The starting design was a helical minibinder of 92 residues, which lay with its second and third helices against a polymerase nucleotidyl transferase domain-containing protein from Actinomycetes. All structures here were computed rather than measured, so every effect on binding is a prediction.

Target sequence: MALAVDIAEAIRRIARWAAERDDIAGVLLVGSRARGTARPESDIDVVVLSRDTNRYRDGAWVDELAIAELTGTRPWGAITEYRLVAAGGFEVEINIGHPDWARTDPIDPGTRRVVTEGARIVHDPGGVLAALLHACGRLPGPRS

Starting design: MEELRKKLEKMSIEELNNAAMYVKVLISYEAHKGMSKEDAEKYVAALYIAAIDFQAENEPLVEEGSEEALEEYKQRLIDFILEKVEEYKKLQ

A model of the two together, with the target as the first chain:
Amino acid sequence: MALAVDIAEAIRRIARWAAERDDIAGVLLVGSRARGTARPESDIDVVVLSRDTNRYRDGAWVDELAIAELTGTRPWGAITEYRLVAAGGFEVEINIGHPDWARTDPIDPGTRRVVTEGARIVHDPGGVLAALLHACGRLPGPRS
Amino acid sequence: MEELRKKLEKMSIEELNNAAMYVKVLISYEAHKGMSKEDAEKYVAALYIAAIDFQAENEPLVEEGSEEALEEYKQRLIDFILEKVEEYKKLQ
């Protein structure tokens, strides 16, 4: 059963869950929440990069994450979309694929579009996403 | 640091969360260029764990949501950002 959690707590739980797993190379928040234009009811969209995507096929990890209920899965080529619905009715899209999605030699055009439209790193122990964002020209400006 | 603090003070909490993200991205990228793979991985993992811990420690202020609680959260977030910038500068 999904717990009643708000958006910020859901993102923090995804981050903690990812930090405890040795196969996850990175987690990237995308969409309107990454841009800072989200309304309170907006969906959460994340890309999870796993070296071993087979671990996620059966959906058991959704119960462990404890933010929402799994309502569907959909393959998108090298990425599998897991659609979750929280008790509050907002959706969480967790897109799981291989770290090659974030390659920089060359950068995938779809990946570049995702990053340039707004992306925020949630987890990146190996620096894969930092390298991607840098290559896409999305490093912080002078205010950092 | 006073100039950076002044800039951060003008930001909304949402903008500060974005700024914290960009600081972590920059630090992560530079660490992986400038350190051994093992050292960079340890440093960057600790950086993201610190961010997780920061959010967990300060969740009660966010959940309370009063003007006073959110202002306290904002000040703590600014301090967190400045701390990580200063730590990164010391690695250079």

From the binder's second helix, N18 rested against target R120, Y22 against P140 and V25 against A130. From its third helix, V44 met target loop residue P125, while Y48 lay along the target strand at I121, V122 and H123 and reached D124 just beyond.

The first change, E to F at position 41, was predicted to hurt binding. Binder E41, on the third helix, had only grazed target P125. The mutant could not be placed reliably on the target, so what the large aromatic ring did there remained unclear.

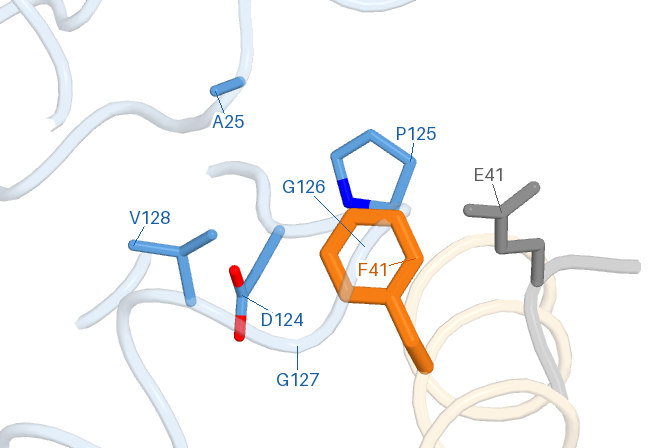
E to F at position 41, overlaid on the earlier pose near target D124, P125 and G126, with the old side chain gray, the new one orange and target residues blue. These views use one predicted model apiece and draw its polar contacts as dashes; only those that persist from model to model count as bonds in the text.

The mutant combining E to M at position 14, N to M at 18, V to A at 44 and A to R at 56 was predicted to bind far worse. Binder N18 and V44 had touched target R120 and P125, whereas A56 only brushed target R12 and E14 had no regular partner. No dependable binding arrangement emerged, and no single change could be blamed.

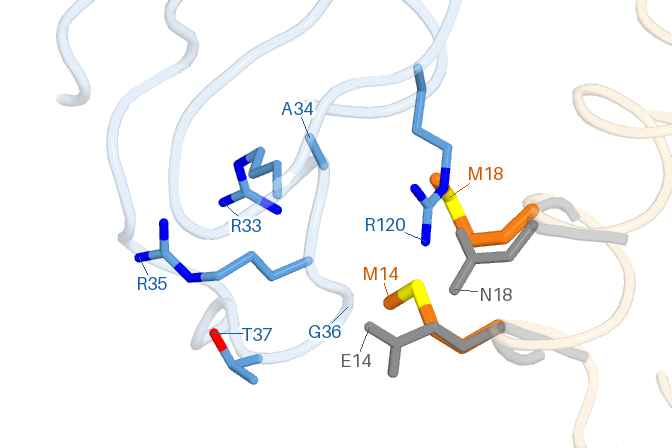
N to M at position 18 and E to M at 14, overlaid on the earlier pose near target R33 to T37 and R120.

Changing Y to L at position 48 compromised predicted affinity. The tyrosine had spanned target I121 through D124, and with leucine the binder's placement became uncertain. Leucine is hydrophobic but shorter and lacks a flat ring, so it may have covered that stretch poorly.

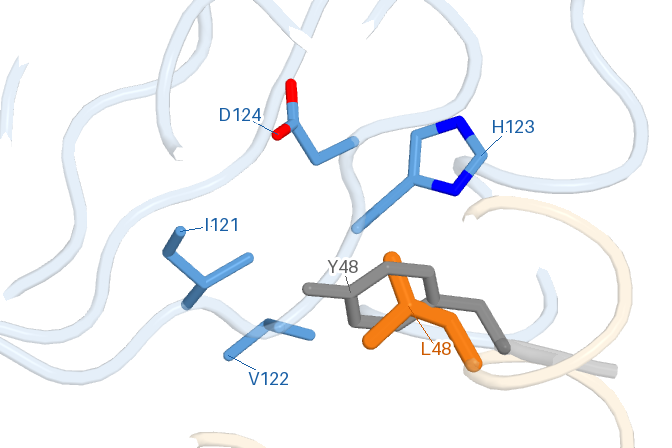
Y to L at position 48, overlaid on the earlier pose beside target I121, V122, H123 and D124.

If the binder underwent E to S at position 41, its complex was expected to form less readily. This mutant also lacked a trustworthy placement. A small polar residue had now fared poorly, like the large aromatic one, which the glutamate's faint contact with target P125 did not explain.

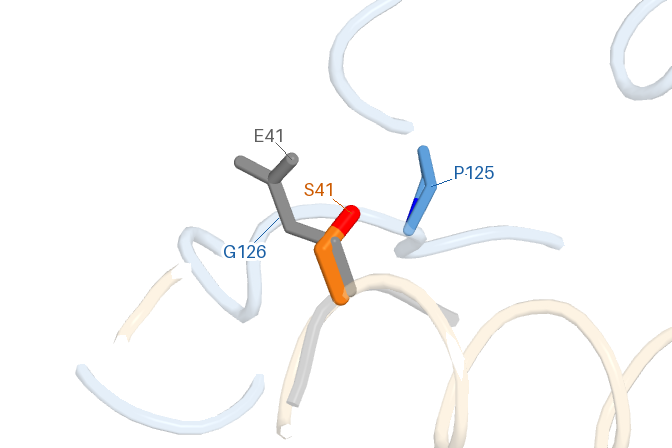
E to S at position 41, overlaid on the earlier pose near target P125 and G126.

Grafting L to I at position 4, Y to W at 22, V to S at 44 and I to K at 52 onto the current lead greatly loosened its modelled grip. Binder Y22 and V44 had leaned on target P140 and P125, while L4 and I52 skimmed target R143 and A15. Disturbed packing against the prolines was a plausible cause, but the changes came together and the new arrangement was unresolved.

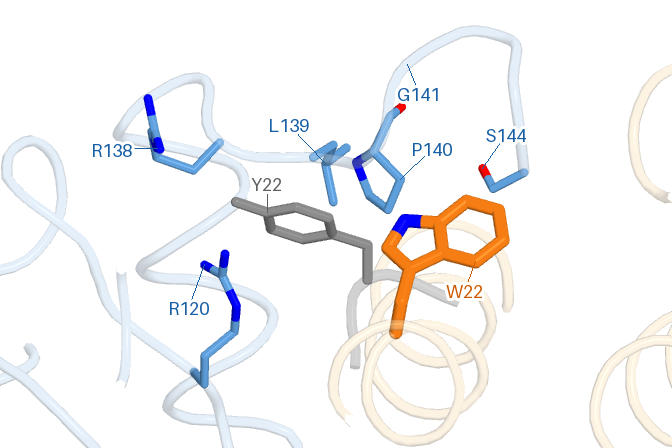
Y to W at position 22, overlaid on the earlier pose near target R138, L139 and P140.

Next came N to Y at position 18, M to I at 21, S to L at 28 and E to H at 59. Together they hurt predicted binding. Of the original residues, only N18 had made a firm contact, with target R120, and S28 had brushed target D124 and G127. The new contacts could not be established, and the starting design remained the current lead.

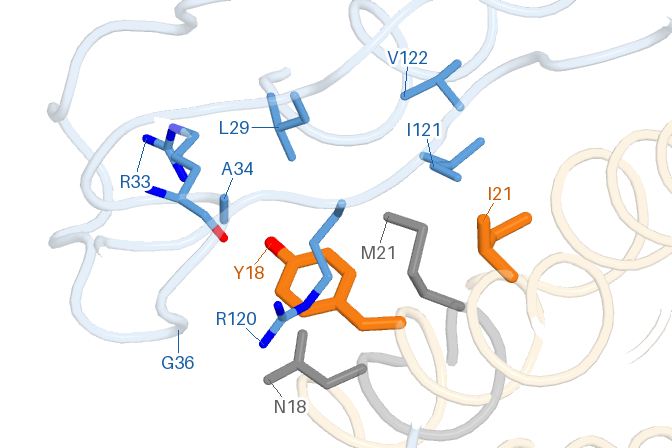
N to Y at position 18 and M to I at 21, overlaid on the earlier pose near target R120, I121 and V122.

The change of Y to F at position 29 helped predicted binding greatly. The tyrosine, on the second helix, had made no lasting contact, whereas phenylalanine settled against target A130 and P142. The binder shifted as well, bringing its V25 against target L139 and its I49 against target A15 and A19. Phenylalanine is tyrosine without the hydroxyl, a group that is costly to bury without a hydrogen-bond partner, so its removal probably let the ring sit on this nonpolar patch. This mutant became the current lead.

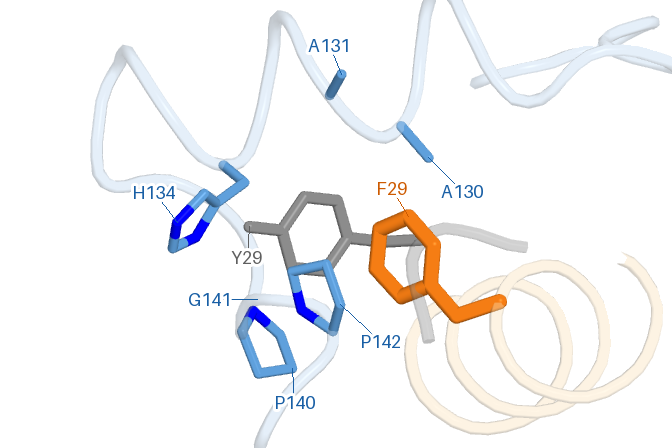
Y to F at position 29, with target A130, A131, H134 and P140 to P142.

The mutant with H to K at position 32 was predicted to bind far worse than this new lead. Binder H32 had hydrogen-bonded to the backbone of target P125 and rested on G126. Lysine kept the hydrogen bond but lost the G126 contact, and the binder moved, separating its V25 from target L139, F29 from A130 and V44 from P125. The hydrogen bond alone was apparently insufficient, suggesting that the ring's shape mattered too.

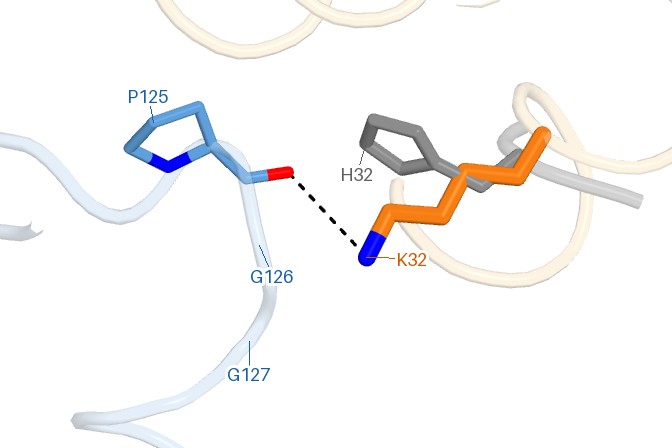
H to K at position 32 near target P125, G126 and G127, with the old binder overlaid on the new pose.

Changing A to R at position 45 severely compromised predicted affinity. The alanine, on the third helix, had lightly touched target H123 and P125, and the mutant found no clear seat. There may have been too little room for a long, charged side chain: a residue with little contact is not necessarily free to grow.

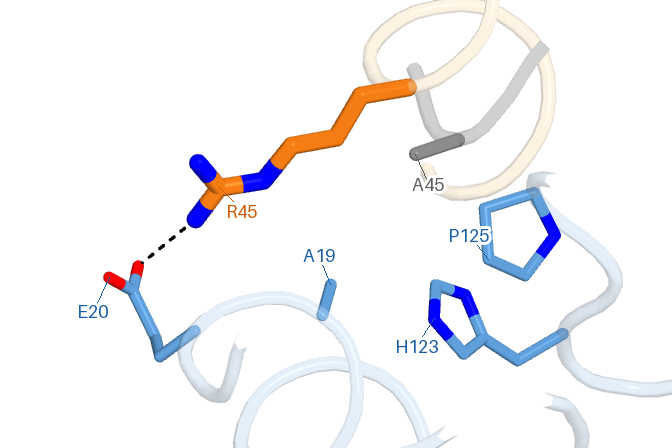
A to R at position 45, with target A19, E20, H123 and P125.

With Y to K at position 48, the complex was expected to form much less readily. In the current lead the tyrosine covered target I121, V122 and D124, while the mutant's position was uncertain. Lysine might seem a good partner for the aspartate, but both it and leucine had fared poorly here, consistent with a need for a broad ring.

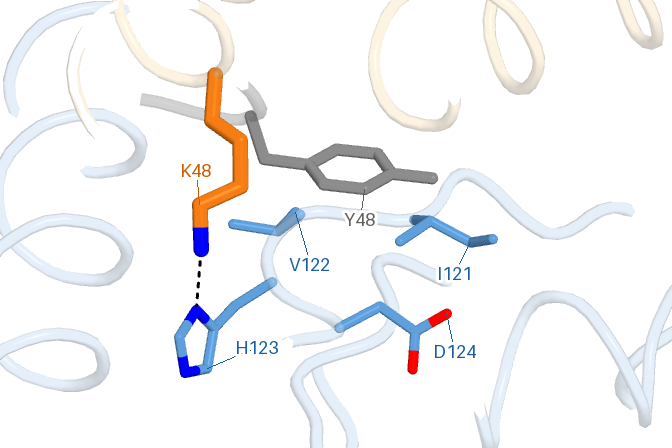
Y to K at position 48, with target I121 through D124.

Grafting F to Q at position 29, E to S at 41, Y to N at 48 and I to E at 49 onto the current lead sharply weakened its modelled grip. Binder Q29 met target H134 instead of A130 and P142, S41 only grazed target P125, and N48 retained just target V122. Binder E49 gave up the isoleucine's contacts with target A15, R16 and A19.

The binder shifted, its K24 hydrogen-bonding to the backbone of target I121 and its Q55 and E63 reaching target R120 and P40. However, its V44 and I52 left target P125 and A15, and its D53 lost a salt bridge to target R16. The new contacts apparently could not replace the lost nonpolar packing and charge pairing.

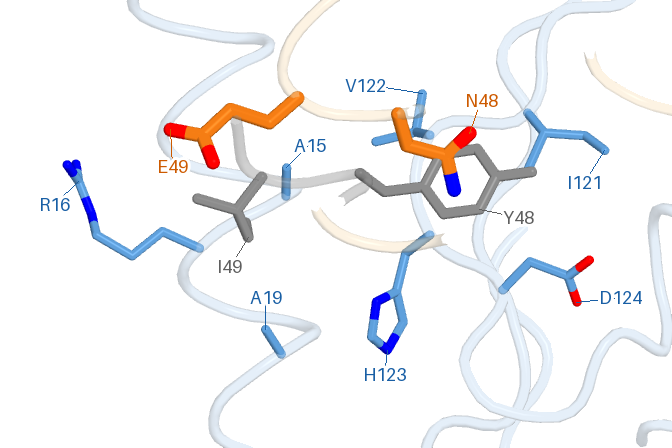
Y to N at position 48 and I to E at 49, with target A15, R16, A19 and I121 through D124.

Consider next M to E at position 21, A to G at 46, I to V at 52 and E to D at 64. This set helped predicted binding. Binder M21 had touched target R120 and L139; glutamate gave up L139 but stayed against R120 and formed a salt bridge with it. The smaller V52 kept target R12 and A15 while releasing V122, and binder positions 46 and 64 had no consistent contact before or after.

Elsewhere, binder Y22 gained target L139 and L26 gained P140, while binder Y48 lost target D124. Pairing a negative charge with the arginine was an attractive explanation, although no mutant isolated it. All four changes were carried forward in the current lead.

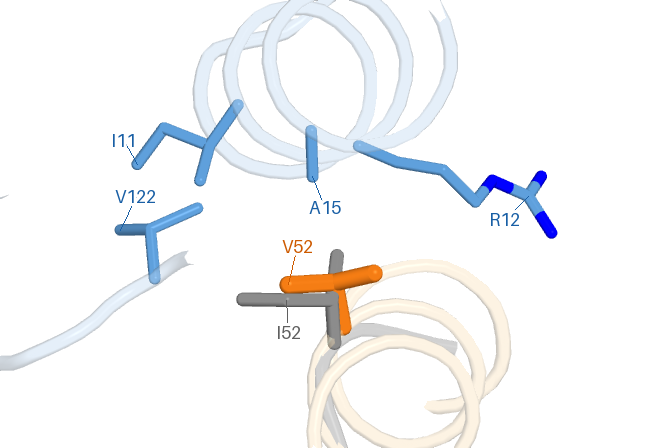
I to V at position 52, with target I11, R12, A15 and V122.

The changes N to G at position 17, V to A at 25, H to Y at 32 and D to N at 53 hurt predicted binding badly. Binder N17 had scarcely reached target R120, but V25 had nestled against target A130 and L139, H32 had held the target's P125 loop, and D53 had formed salt bridges with target R12 and R16. The mutant could not be positioned with confidence. Lost nonpolar bulk, a larger ring and a missing charge could each have contributed.

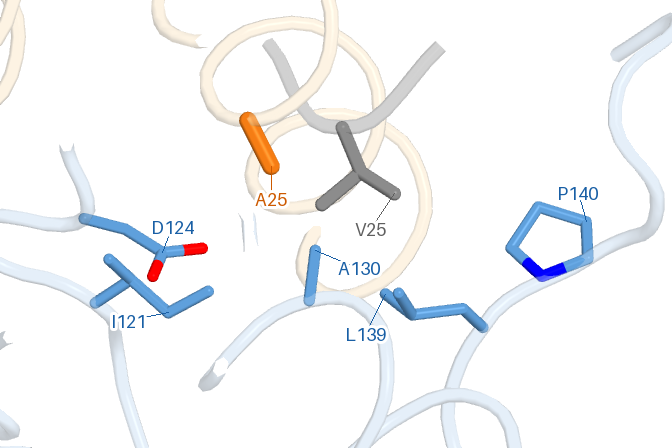
V to A at position 25, with target I121, A130, L139 and P140.

The mutant with H to V at position 32 was predicted to bind worse. Valine's side chain cannot hydrogen-bond, and it kept neither the bond to target P125 nor the contact with G126. The salt bridge from binder E21 to target R120 also disappeared. As with lysine, the result suggested that this loop suited histidine's combination of a polar group and a compact ring.

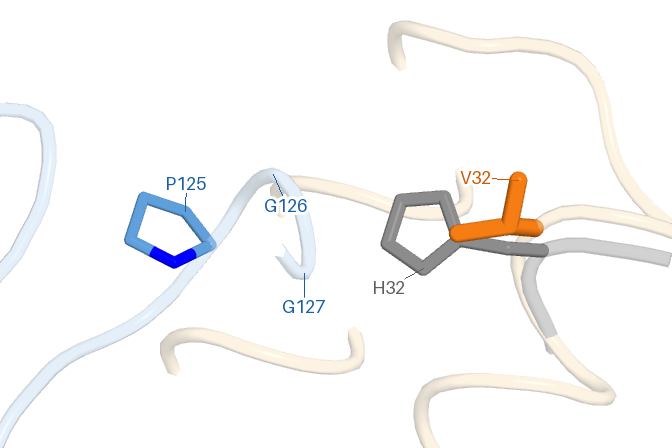
H to V at position 32, with target P125, G126 and G127.

Changing V to I at position 25, K to E at 33, A to P at 56 and E to S at 59 heavily compromised predicted affinity. Binder I25 still met target A130 and L139, but position 33 lost its faint touch on target P142, 56 left target R12 to graze R120, and 59 left target A8. The binder shifted, losing its E21 salt bridge and the contacts of L26 with target P140 and V52 with target A15. Proline lacks the backbone hydrogen that a helix uses for bonding, making it a likely but unproven cause.

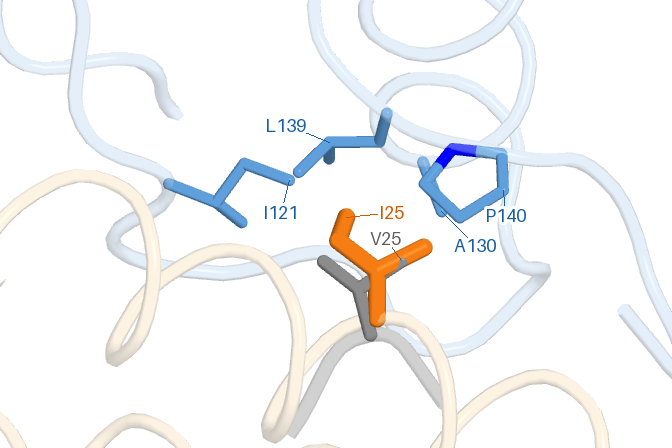
V to I at position 25, with target I121, A130, L139 and P140.

If the binder underwent E to D at position 41, its complex was expected to form about as readily. The shorter acid lay against target P125, as glutamate did in the current lead. Binder Y22 lost target L139 and L26 lost P140, suggesting that those contacts were dispensable. The change was not kept.

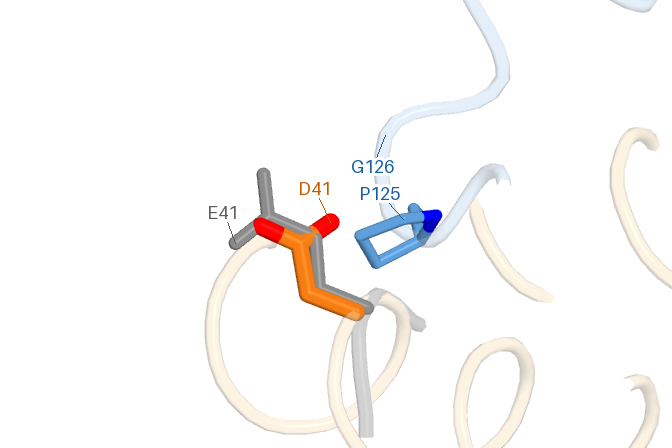
E to D at position 41, with target P125 and G126.

Grafting E to M at position 41 onto the current lead left its modelled grip essentially unchanged. Methionine also rested on target P125, so a negative charge seemed unnecessary here. Phenylalanine and serine had fared worse as single changes, but in the starting design, so either side-chain shape or the different background could have mattered. Glutamate stayed.

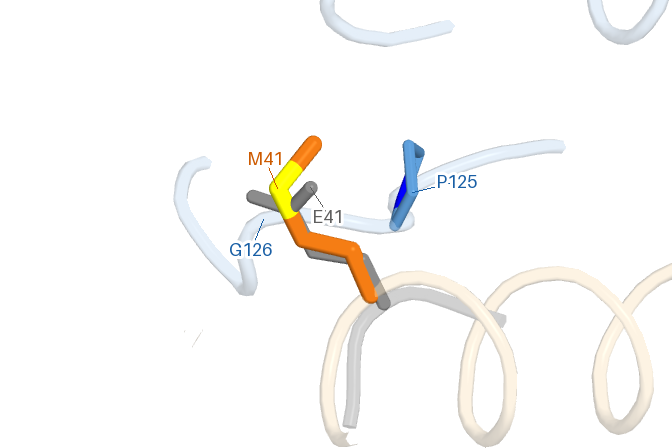
E to M at position 41, with target P125 and G126.

Then there was L to H at position 26. It made little difference to predicted binding. Leucine had touched target P140, whereas histidine merely brushed target R143, again suggesting that the leucine's contact contributed little. The current lead was retained.

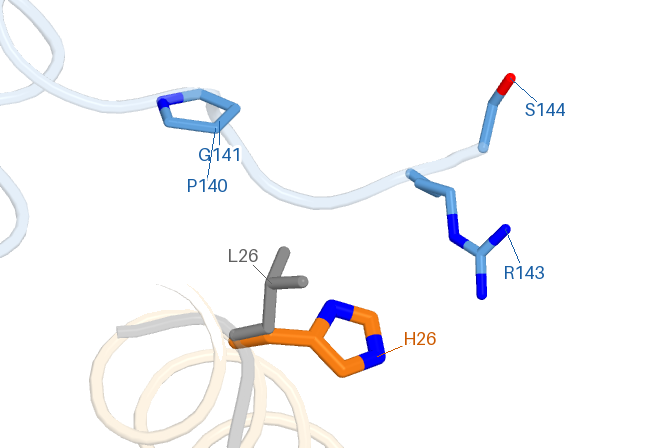
L to H at position 26, with target P140, G141, R143 and S144.

The best design overall carried Y to F at position 29, M to E at 21, A to G at 46, I to V at 52 and E to D at 64. It was predicted to bind far better than the starting design, and its interface was modelled with confidence.

Final design: MEELRKKLEKMSIEELNNAAEYVKVLISFEAHKGMSKEDAEKYVAGLYIAAVDFQAENEPLVEDGSEEALEEYKQRLIDFILEKVEEYKKLQ

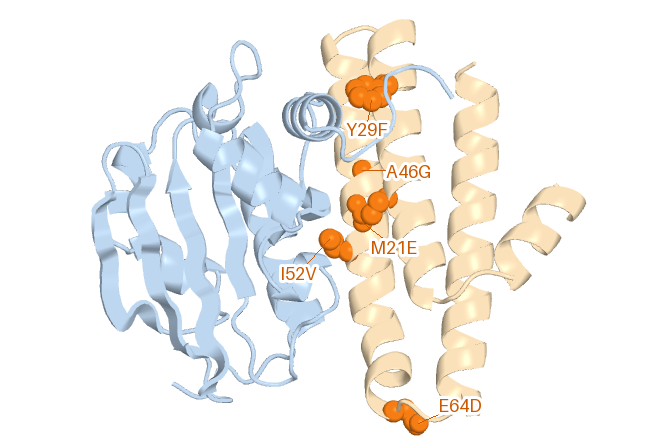
The whole final complex, with the target pale blue, the binder pale orange and side chains that differ from the start as orange spheres.

Against this target, the predictions favored nonpolar packing supported by well-placed polar groups. On the binder's second helix, the clearest preferences were for phenylalanine at 29, against target A130, G141 and P142, and histidine at 32, bonded to the backbone of target P125. Binder Y22 and V25 added cover over target L139 and its surroundings. On the third helix, the predictions favored tyrosine at 48 over target I121 and V122, accompanied by aliphatic side chains at 44, against target P125, and at 49 and 52, around target A15. Acids at binder positions 21 and 53 paired with target R120 and with R12 and R16, respectively, though neither was tested alone.

Binder positions 26 and 41 tolerated some variation in the final design. The predictions argued against restoring the hydroxyl at 29, replacing the rings at 32 or 48 with aliphatic or lysine side chains, and putting arginine at 45. Less directly, they also disfavored making the nonpolar contacts polar or placing proline within the third helix.